Designing a helical minibinder against a QueT transporter family protein

This site poses the problem of recognizing a mostly greasy helical surface, where leucines and alanines lie among scattered polar and charged groups. The target is a QueT transporter family protein from an Oscillospiraceae bacterium, and the binder has 77 residues. All structures and binding effects here are computed, not measured in a laboratory.

Target sequence: MQRSSFMKQRTRLLTHAALISALYAALTYLQNLLIPGSANWAIQFRVSEALCVLAFFTPAAIPGLATGCLVFNLSFSGALPLDFLVGSLASGLSATCMYLTRRVTIKGVPLFGLLMPAFWNALLVGWELSIYIGGGFWLNALSVAIGEAAVLLTLGTTLFYIMKLRRLDSRLFS

Starting binder: MEKAIDLALKNTKGLLGKLALTALIILIKLSKEPREKKVAVSMAKFAFRLEKAAYGDDDDEEEEIEEFDEAVEEAAQ

Predicted starting complex, target first:
């Protein structure tokens, strides 16, 4: 069977999105299996959020992260009723902003983009937590922002440098 | 080594595919919730098919898919 060059490119982009989605969901499930509750507590350190840095290197990360978050929150029994929508929207917006600002750097680090998950998750998940769990919006938003920032400023920055120094972006997305 | 992981590493060309499939198969083996297993199995099968569509050479693709599906189902039991 012969495939056109154009169809191969579209299939590769779709495949990258699906694989990023799968990797996000799998890592989030695995973290919760090994350290119960660590990925969904108020100040949560979700290692799969480090995958948001992939948005700096490919637009496929935008749908990949959004759908990965969607699949996880729809299938996770401890998820809040709106987690699937709120989480997916936060991930999609974060990844979009990260891709669009990927060239805005401070000393070679795209710091503005790295903080986008903290901003969008604090806004949306903080709002959701104040509705379903209670507490003040600002406390919930701050708690979410701390967790997301910790992941992105540690694991995310590390992954970003590994991808740049090892040319891992070409190995992952070729 | 788990047979499904060996097949994923042997029969895929992309590093991203190898990583995602390996993570999914590990989840399938370690998960105790049937819903998680079902989701992970479906994701693994779909991801493998997309990897073959994007990078496959068309020869033996159907056999590789069937072999992988069987190994994933075996891992899930």
């Amino acid at each position: 069977m012969q495939r056109s060059s154009f169809m191969k490119q579209r299939t590769r982009l779709l495949t990258h999105a699906a694989l990023i989605s799968a990797l996000y969901a799998a890592l989030t499930y695995l973290q919760n299996l090994l350290i119960p509750g660590s990925a969904n507590w108020a100040i949560q350190f979700r290692v799969s959020e480090a995958l948001c840095v992939l948005a700096f290197f490919t637009p496929a990360a935008i749908p990949g992260l959004a759908t990965g978050c969607l699949v996880f929150n729809l299938s996770f029994s401890g998820a809040l009723p709106l987690d699937f929508l709120v989480g997916s929207l936060a991930s999609g917006l974060s990844a979009t902003c990260m891709y669009l600002t990927r060239r805005v750097t401070i000393k070679g680090v795209p710091l503005f983009g790295l903080l986008m998950p903290a901003f969008w998750n604090a806004l949306l998940v903080g709002w959701e937590l104040s509705i379903y769990i209670g507490g003040g919006f600002w406390l919930n938003a701050l708690s979410v922002a701390i967790g997301e920032a910790a992941v992105l400023l540690t694991l995310g920055t590390t992954l970003f440098y590994i991808m740049k120094l090892r040319r891992l972006d070409s190995r992952l997305f070729s | 080594m788990e047979k499904a992981i060996d097949l994923a590493l042997k029969n895929t060309k992309g590093l991203l595919g190898k990583l995602a499939l390996t993570a999914l198969i590990i989840l399938i083996k370690l998960s105790k919730e049937p819903r998680e297993k079902k989701v992970a199995v479906s994701m693994a099968k779909f991801a493998f098919r997309l990897e073959k569509a994007a990078y496959g050479d068309d020869d033996d693709e159907e056999e590789e898919i069937e072999e992988f599906d069987e190994a994933v189902e075996e891992a899930a039991q």

Each variant is built from and compared with the parent, meaning the best design so far. Substitutions are always in the binder.

1. This variant changes leucine 19 to methionine, alanine 54 to aspartate and glycine 56 to aspartate. Ala54 rests against target Thr11, Arg12 and Thr15, while the other two make only glancing contact. Following these substitutions, the complex shows impaired predicted binding. Asp54 hydrogen-bonds to target Thr15, but other hydrogen bonds disappear, including binder Tyr55's to target His16, which may outweigh the gain.

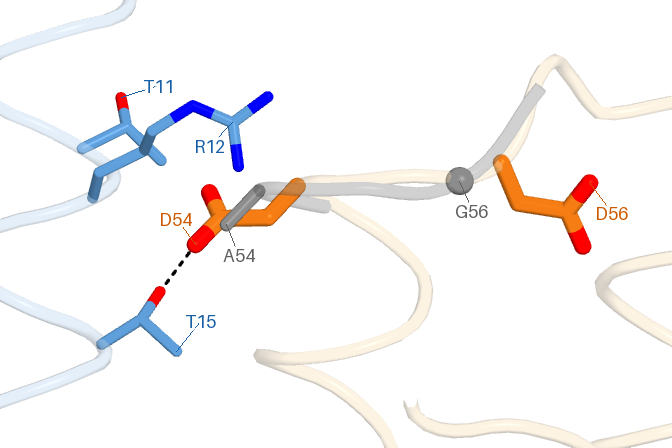
Alanine 54 and glycine 56 to aspartate near target Thr11, Arg12 and Thr15, with old side chains gray, new ones orange and target residues blue. Dashes in these pictures mark polar contacts in a single prediction; the discussion ignores those that don't recur across predictions.

2. Next come isoleucine 26 to tyrosine and glutamate 33 to threonine. Ile26 leans on target Leu30, and Glu33, in a loop, grazes target Ser77. With these installed, the design is expected to prove an inferior binder. Tyr26 only brushes target Leu30, and binder Leu27 loses it too, suggesting a poorer hydrophobic fit.

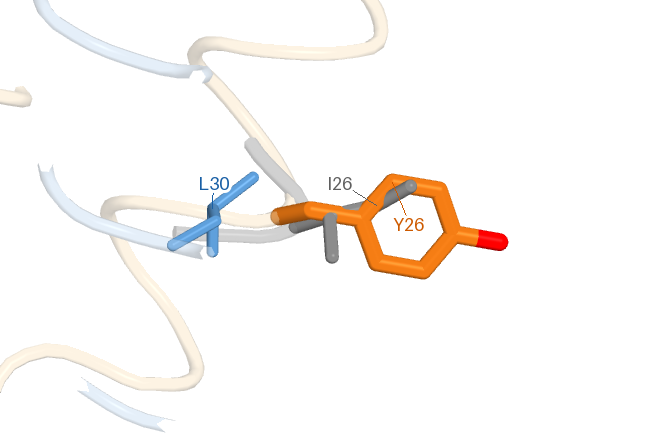
Isoleucine 26 to tyrosine, with target Leu30.

3. Here leucine 27 goes to valine and glutamate 33 to asparagine. Leu27, in the second helix, contacts target Tyr29 and Leu30; Glu33 skims target Ser77. The variant gains predicted affinity and becomes the parent. Val27 keeps those partners and adds target Ala26, while Asn33 has no steady contact. The shorter side chain may let the helices nest closer, though neither substitution is tested alone.

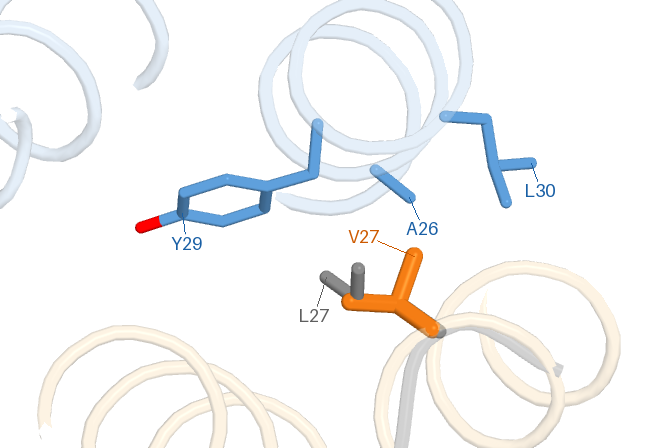
Leucine 27 to valine, with target Ala26, Tyr29 and Leu30.

4. The substitutions are glycine 17 to tyrosine and glutamate 51 to histidine. Both old residues lightly touch target Leu19, and Glu51 also grazes target Thr15. The modelled complex shows severely impaired binding. Tyr17 now lies against target Leu19, but binder Ala54 loses target Thr15. The contacts hardly explain so large a drop.

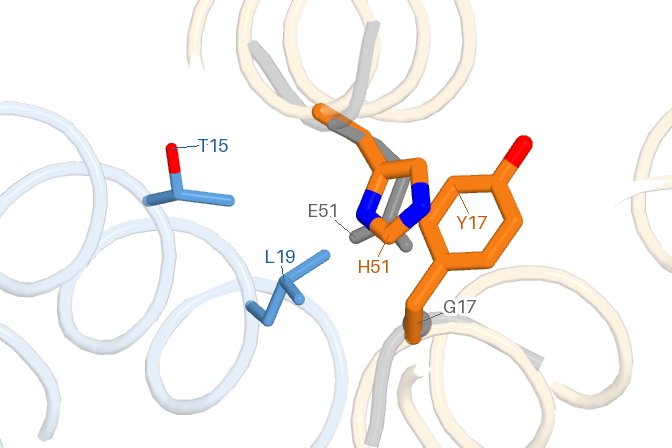
Glycine 17 to tyrosine and glutamate 51 to histidine, with target Thr15 and Leu19.

5. This variant takes leucine 24 to valine, glutamate 51 to leucine and alanine 54 to phenylalanine. Leu24 covers target Ala22 and Ala26, Glu51 is peripheral, and Ala54 meets target Thr11, Arg12 and Thr15. The result is predicted to be an inferior binder. Leu51 settles against target Thr15 and Leu19, and Phe54 reaches target Lys8, but Val24 loses target Ala26. Binder Tyr55 lets go of target Arg12 and His16, perhaps displaced by its enlarged neighbor.

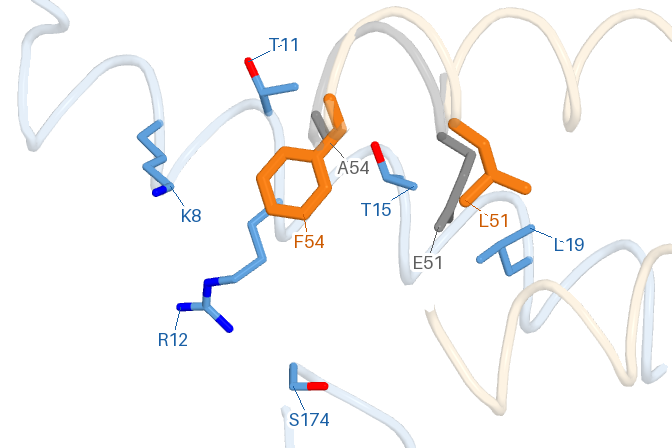
Alanine 54 to phenylalanine and glutamate 51 to leucine, with target Lys8, Thr11, Arg12, Thr15 and Leu19.

6. Now leucine 19 goes to methionine, glutamate 36 to tryptophan and alanine 53 to tyrosine. Of the old residues, only Glu36 has a firm contact, with target Tyr29. The variant loses a great deal of predicted affinity. Trp36 spreads across target Ala25, Tyr29, Phe72 and Ser75, while binder Arg35 loses target Ser75 and binder Met43 loses target Ala25. The large ring may simply take its neighbors' places.

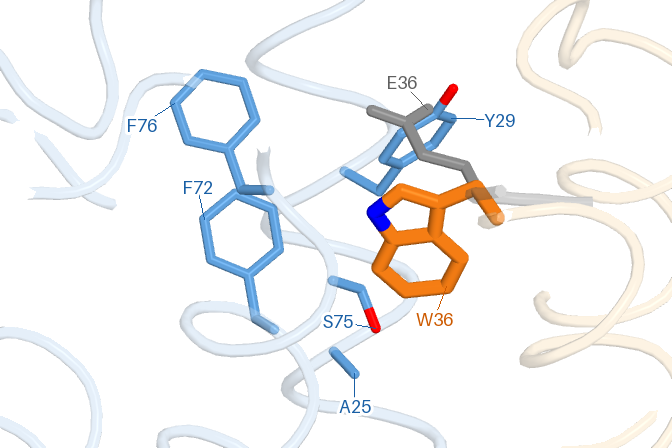
Glutamate 36 to tryptophan, with target Ala25, Tyr29, Phe72, Ser75 and Phe76.

7. The pair here is alanine 20 to glycine and alanine 54 to leucine. Ala20 sits against target Leu19, and Ala54 against target Thr11, Arg12 and Thr15. Following the change, computed binding is impaired. Gly20, lacking a methyl group, keeps only faint contacts. Leu54 adds target Lys8, but binder Tyr55 again loses target Arg12 and His16, hinting that position 54 has little room.

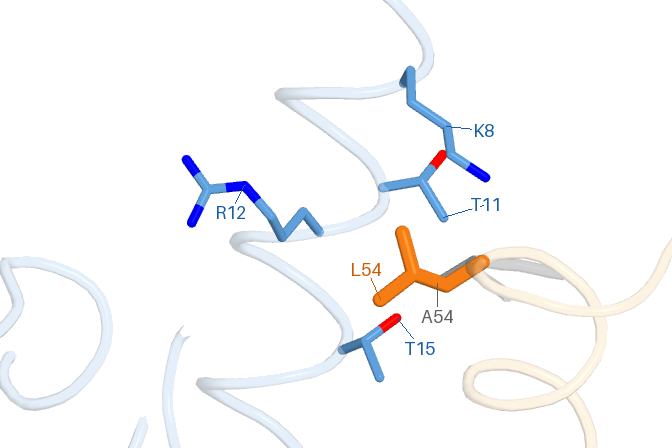
Alanine 54 to leucine, with target Lys8, Thr11, Arg12 and Thr15.

8. This one combines glutamate 36 to alanine, methionine 43 to phenylalanine and alanine 54 to aspartate. Glu36 meets target Tyr29, Met43 spans target Ala22, Ala25 and Val71, and Ala54 sits by target Arg12. With these installed, the model predicts a far inferior binder. Asp54 forms a salt bridge with target Arg12, yet binder Tyr55's hydrogen bond disappears. Phe43 trades target Ala25 for Ser21, and may fit less well than flexible methionine.

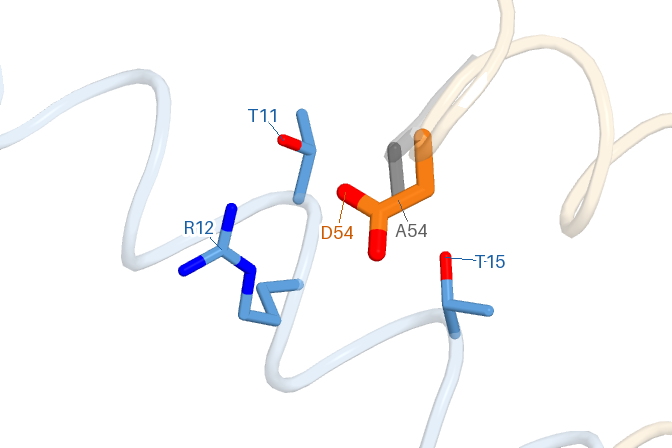
Alanine 54 to aspartate, with target Thr11, Arg12 and Thr15.

9. Here we have leucine 24 to isoleucine, glutamate 36 to tyrosine and alanine 47 to valine. Leu24 covers target Ala22 and Ala26, Glu36 meets target Tyr29, and Ala47 grazes target Leu19. The variant loses modelled affinity. Tyr36 hydrogen-bonds to the backbone of target Phe76, but Ile24 only skims its alanines, and binder Ala20, Arg35 and Met43 shed contacts. Looser packing along the helices probably cancels the gain.

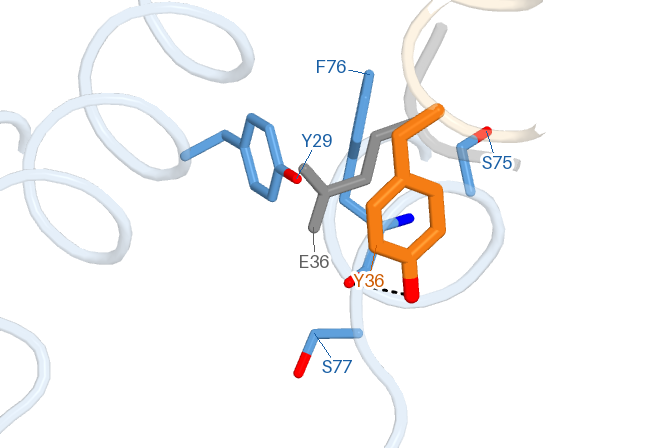
Glutamate 36 to tyrosine, with target Tyr29, Ser75, Phe76 and Ser77.

10. The substitutions are alanine 23 to proline, arginine 35 to leucine and alanine 47 to serine. Ala23 brushes target Leu23 and Ala26, Arg35 lies against target Ser75, and Ala47 grazes target Leu19. The complex shows improved predicted binding, making this the parent. Pro23 presses on target Ala26, Leu35 keeps target Ser75, and Ser47 touches only lightly. Binder Met43 gains target Ser21 and binder Phe46 gains target Ala18, though other contacts lapse. Proline usually strains a helix, but here it may adjust the fit.

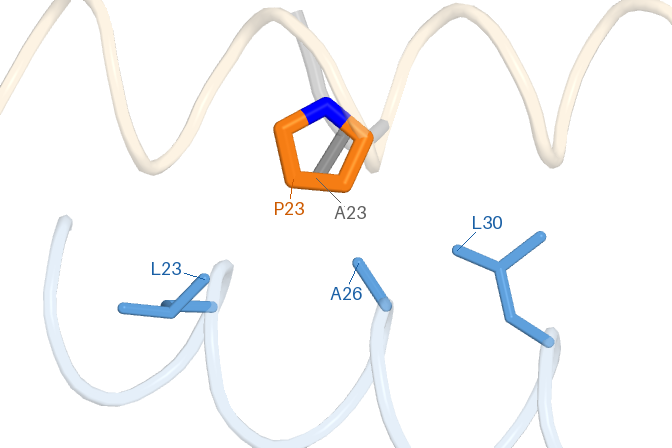
Alanine 23 to proline, with target Leu23, Ala26 and Leu30.

11. Next are leucine 15 to alanine and tyrosine 55 to phenylalanine. Leu15 contacts target Leu172, while Tyr55 lies along target Arg12 and hydrogen-bonds to target His16. With both installed, the design is expected to be an inferior binder. Ala15 scarcely reaches the target, and Phe55 keeps target Arg12 but has no hydroxyl for the hydrogen bond. Either loss could be responsible.

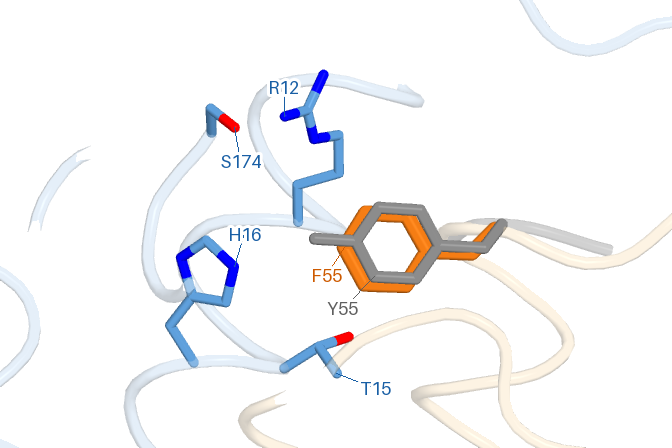
Tyrosine 55 to phenylalanine, with target Arg12, Thr15, His16 and Ser174.

12. This variant returns proline 23 to alanine and changes alanine 53 to valine. Pro23 rests on target Ala26, and Ala53 skims target Lys8 and Thr11. It loses predicted affinity. Ala23 touches only weakly, and the contacts that binder Met43 and Phe46 gained in variant 10 vanish. That supports a role for proline, although Val53 may contribute to the drop.

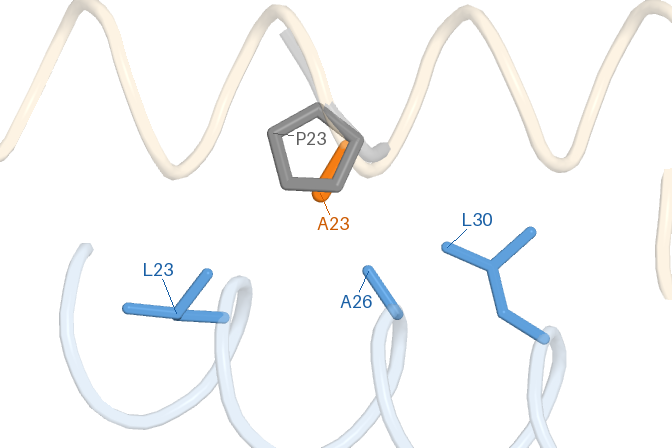
Proline 23 to alanine, with target Leu23, Ala26 and Leu30.

13. Now valine 27 goes to tyrosine, leucine 35 to aspartate and tyrosine 55 to glutamine. Val27 meets target Ala26, Tyr29 and Leu30, Leu35 meets target Ser75, and Tyr55 holds target Arg12 and His16. Following these substitutions, modelled binding is impaired. Tyr27 swaps target Ala26 for Leu33, Asp35 only grazes the target, and Gln55 has no steady contact. Lost packing at 35 and 55 is a plausible cause.

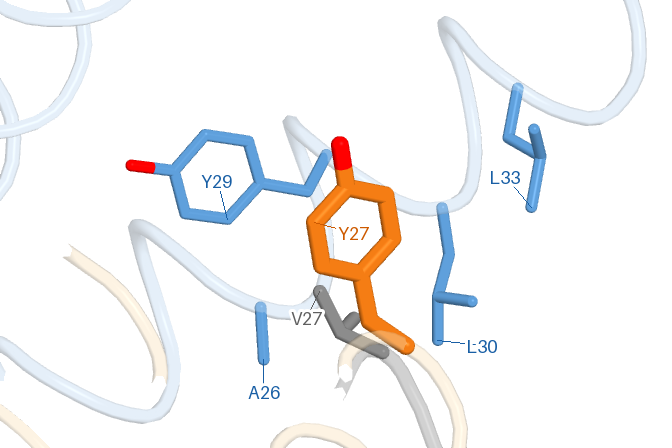
Valine 27 to tyrosine, with target Ala26, Tyr29, Leu30 and Leu33.

14. The changes are leucine 15 to lysine, leucine 30 to valine and alanine 53 to serine. Leu15 contacts target Leu172, and the other two are marginal. The design is predicted to prove an inferior binder. Val30 and Ser53 stay marginal, while Lys15 gives up the hydrophobic contact and sits near target Arg171, where the positive charges likely repel.

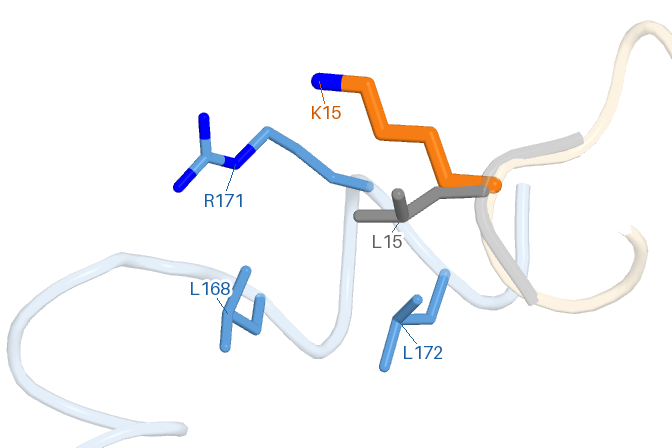
Leucine 15 to lysine, with target Leu168, Arg171 and Leu172.

15. This variant has leucine 16 to aspartate, leucine 35 to phenylalanine and tyrosine 55 to glycine. Leu16 nestles among target His16, Leu19, Leu172 and Phe173, Leu35 meets target Ser75, and Tyr55 holds target Arg12 and His16. Predicted affinity falls sharply. The binder cannot be placed reliably, so new contacts are unknown. Burying a carboxylate while removing the tyrosine ring would plausibly be costly.

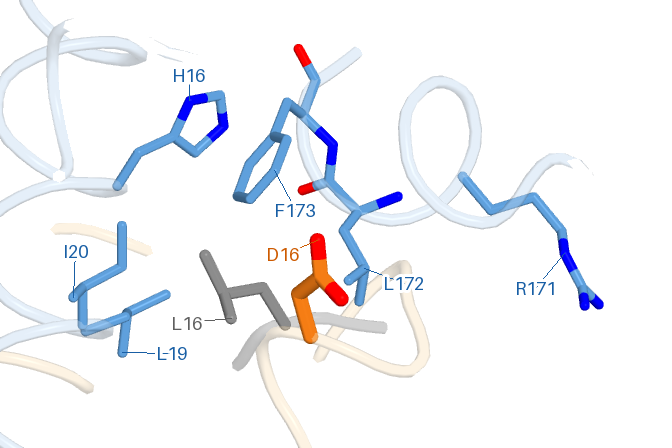
Leucine 16 to aspartate, laid onto the parent's pose, with target His16, Leu19, Leu172 and Phe173.

16. Here leucine 24 goes to tyrosine and glycine 56 to isoleucine. Leu24 rests on target Ala26, and Gly56, in a loop, grazes target Lys8. The complex shows greatly impaired predicted binding. No trustworthy arrangement emerges; tyrosine may not fit between the helices, or the loop may need glycine's flexibility.

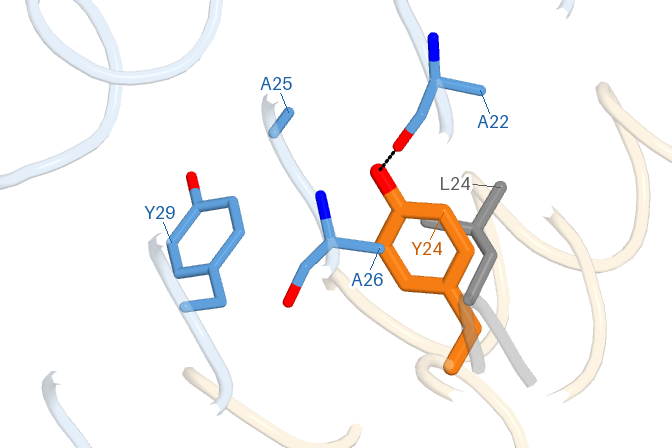
Leucine 24 to tyrosine, with target Ala22, Ala25, Ala26 and Tyr29.

17. The substitutions are leucine 16 to glutamate and alanine 20 to isoleucine. Leu16 lies among target His16, Leu19, Leu172 and Phe173, and Ala20 against target Leu19 and Leu23. With these installed, the model expects a far inferior binder. Its placement is again uncertain. An acid in a largely nonpolar pocket is the likely problem, though Ile20 could also crowd the interface.

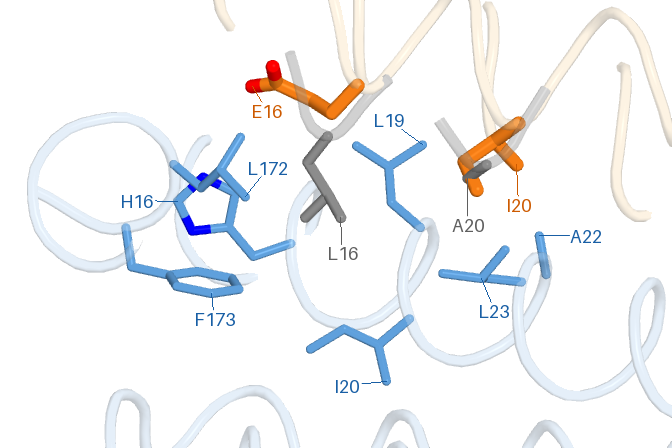
Leucine 16 to glutamate and alanine 20 to isoleucine, with target His16, Leu19, Leu23, Leu172 and Phe173.

The best design is variant 10, which carries Pro23, Val27, Asn33, Leu35 and Ser47. It is predicted to bind far better than the start, with a confidently modelled interface.

Final binder: MEKAIDLALKNTKGLLGKLALTPLIIVIKLSKNPLEKKVAVSMAKFSFRLEKAAYGDDDDEEEEIEEFDEAVEEAAQ

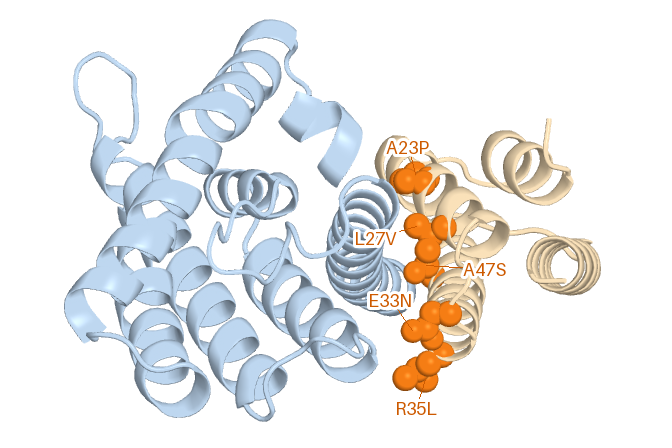
The whole final complex, with the target pale blue, the binder pale orange and side chains that differ from the start as orange spheres.

So what does this target want? Since substitutions always came in groups, single-position preferences are inferences. On the binder's second helix, the predictions favor leucines at 15 and 16 against the patch around target Leu172, a small Ala20 against target Leu19 and Leu23, and aliphatic Pro23, Leu24 and Val27 around target Ala26.

On the third helix, they favor Leu35 and Val39 against target Ser75, Glu36 beside target Tyr29, and hydrophobic Met43, Phe46 and Leu50 along the target helix from Leu14 to Ala25. They also favor a small Ala54 next to Tyr55, whose hydrogen bond to target His16 is absent whenever that alanine is replaced.

The predictions disfavor charge at binder positions 15 and 16, replacing Leu24 or Tyr55, and new aromatic bulk along the interface. An added salt bridge or a larger side chain seems to offer little when its neighbors lose their grip.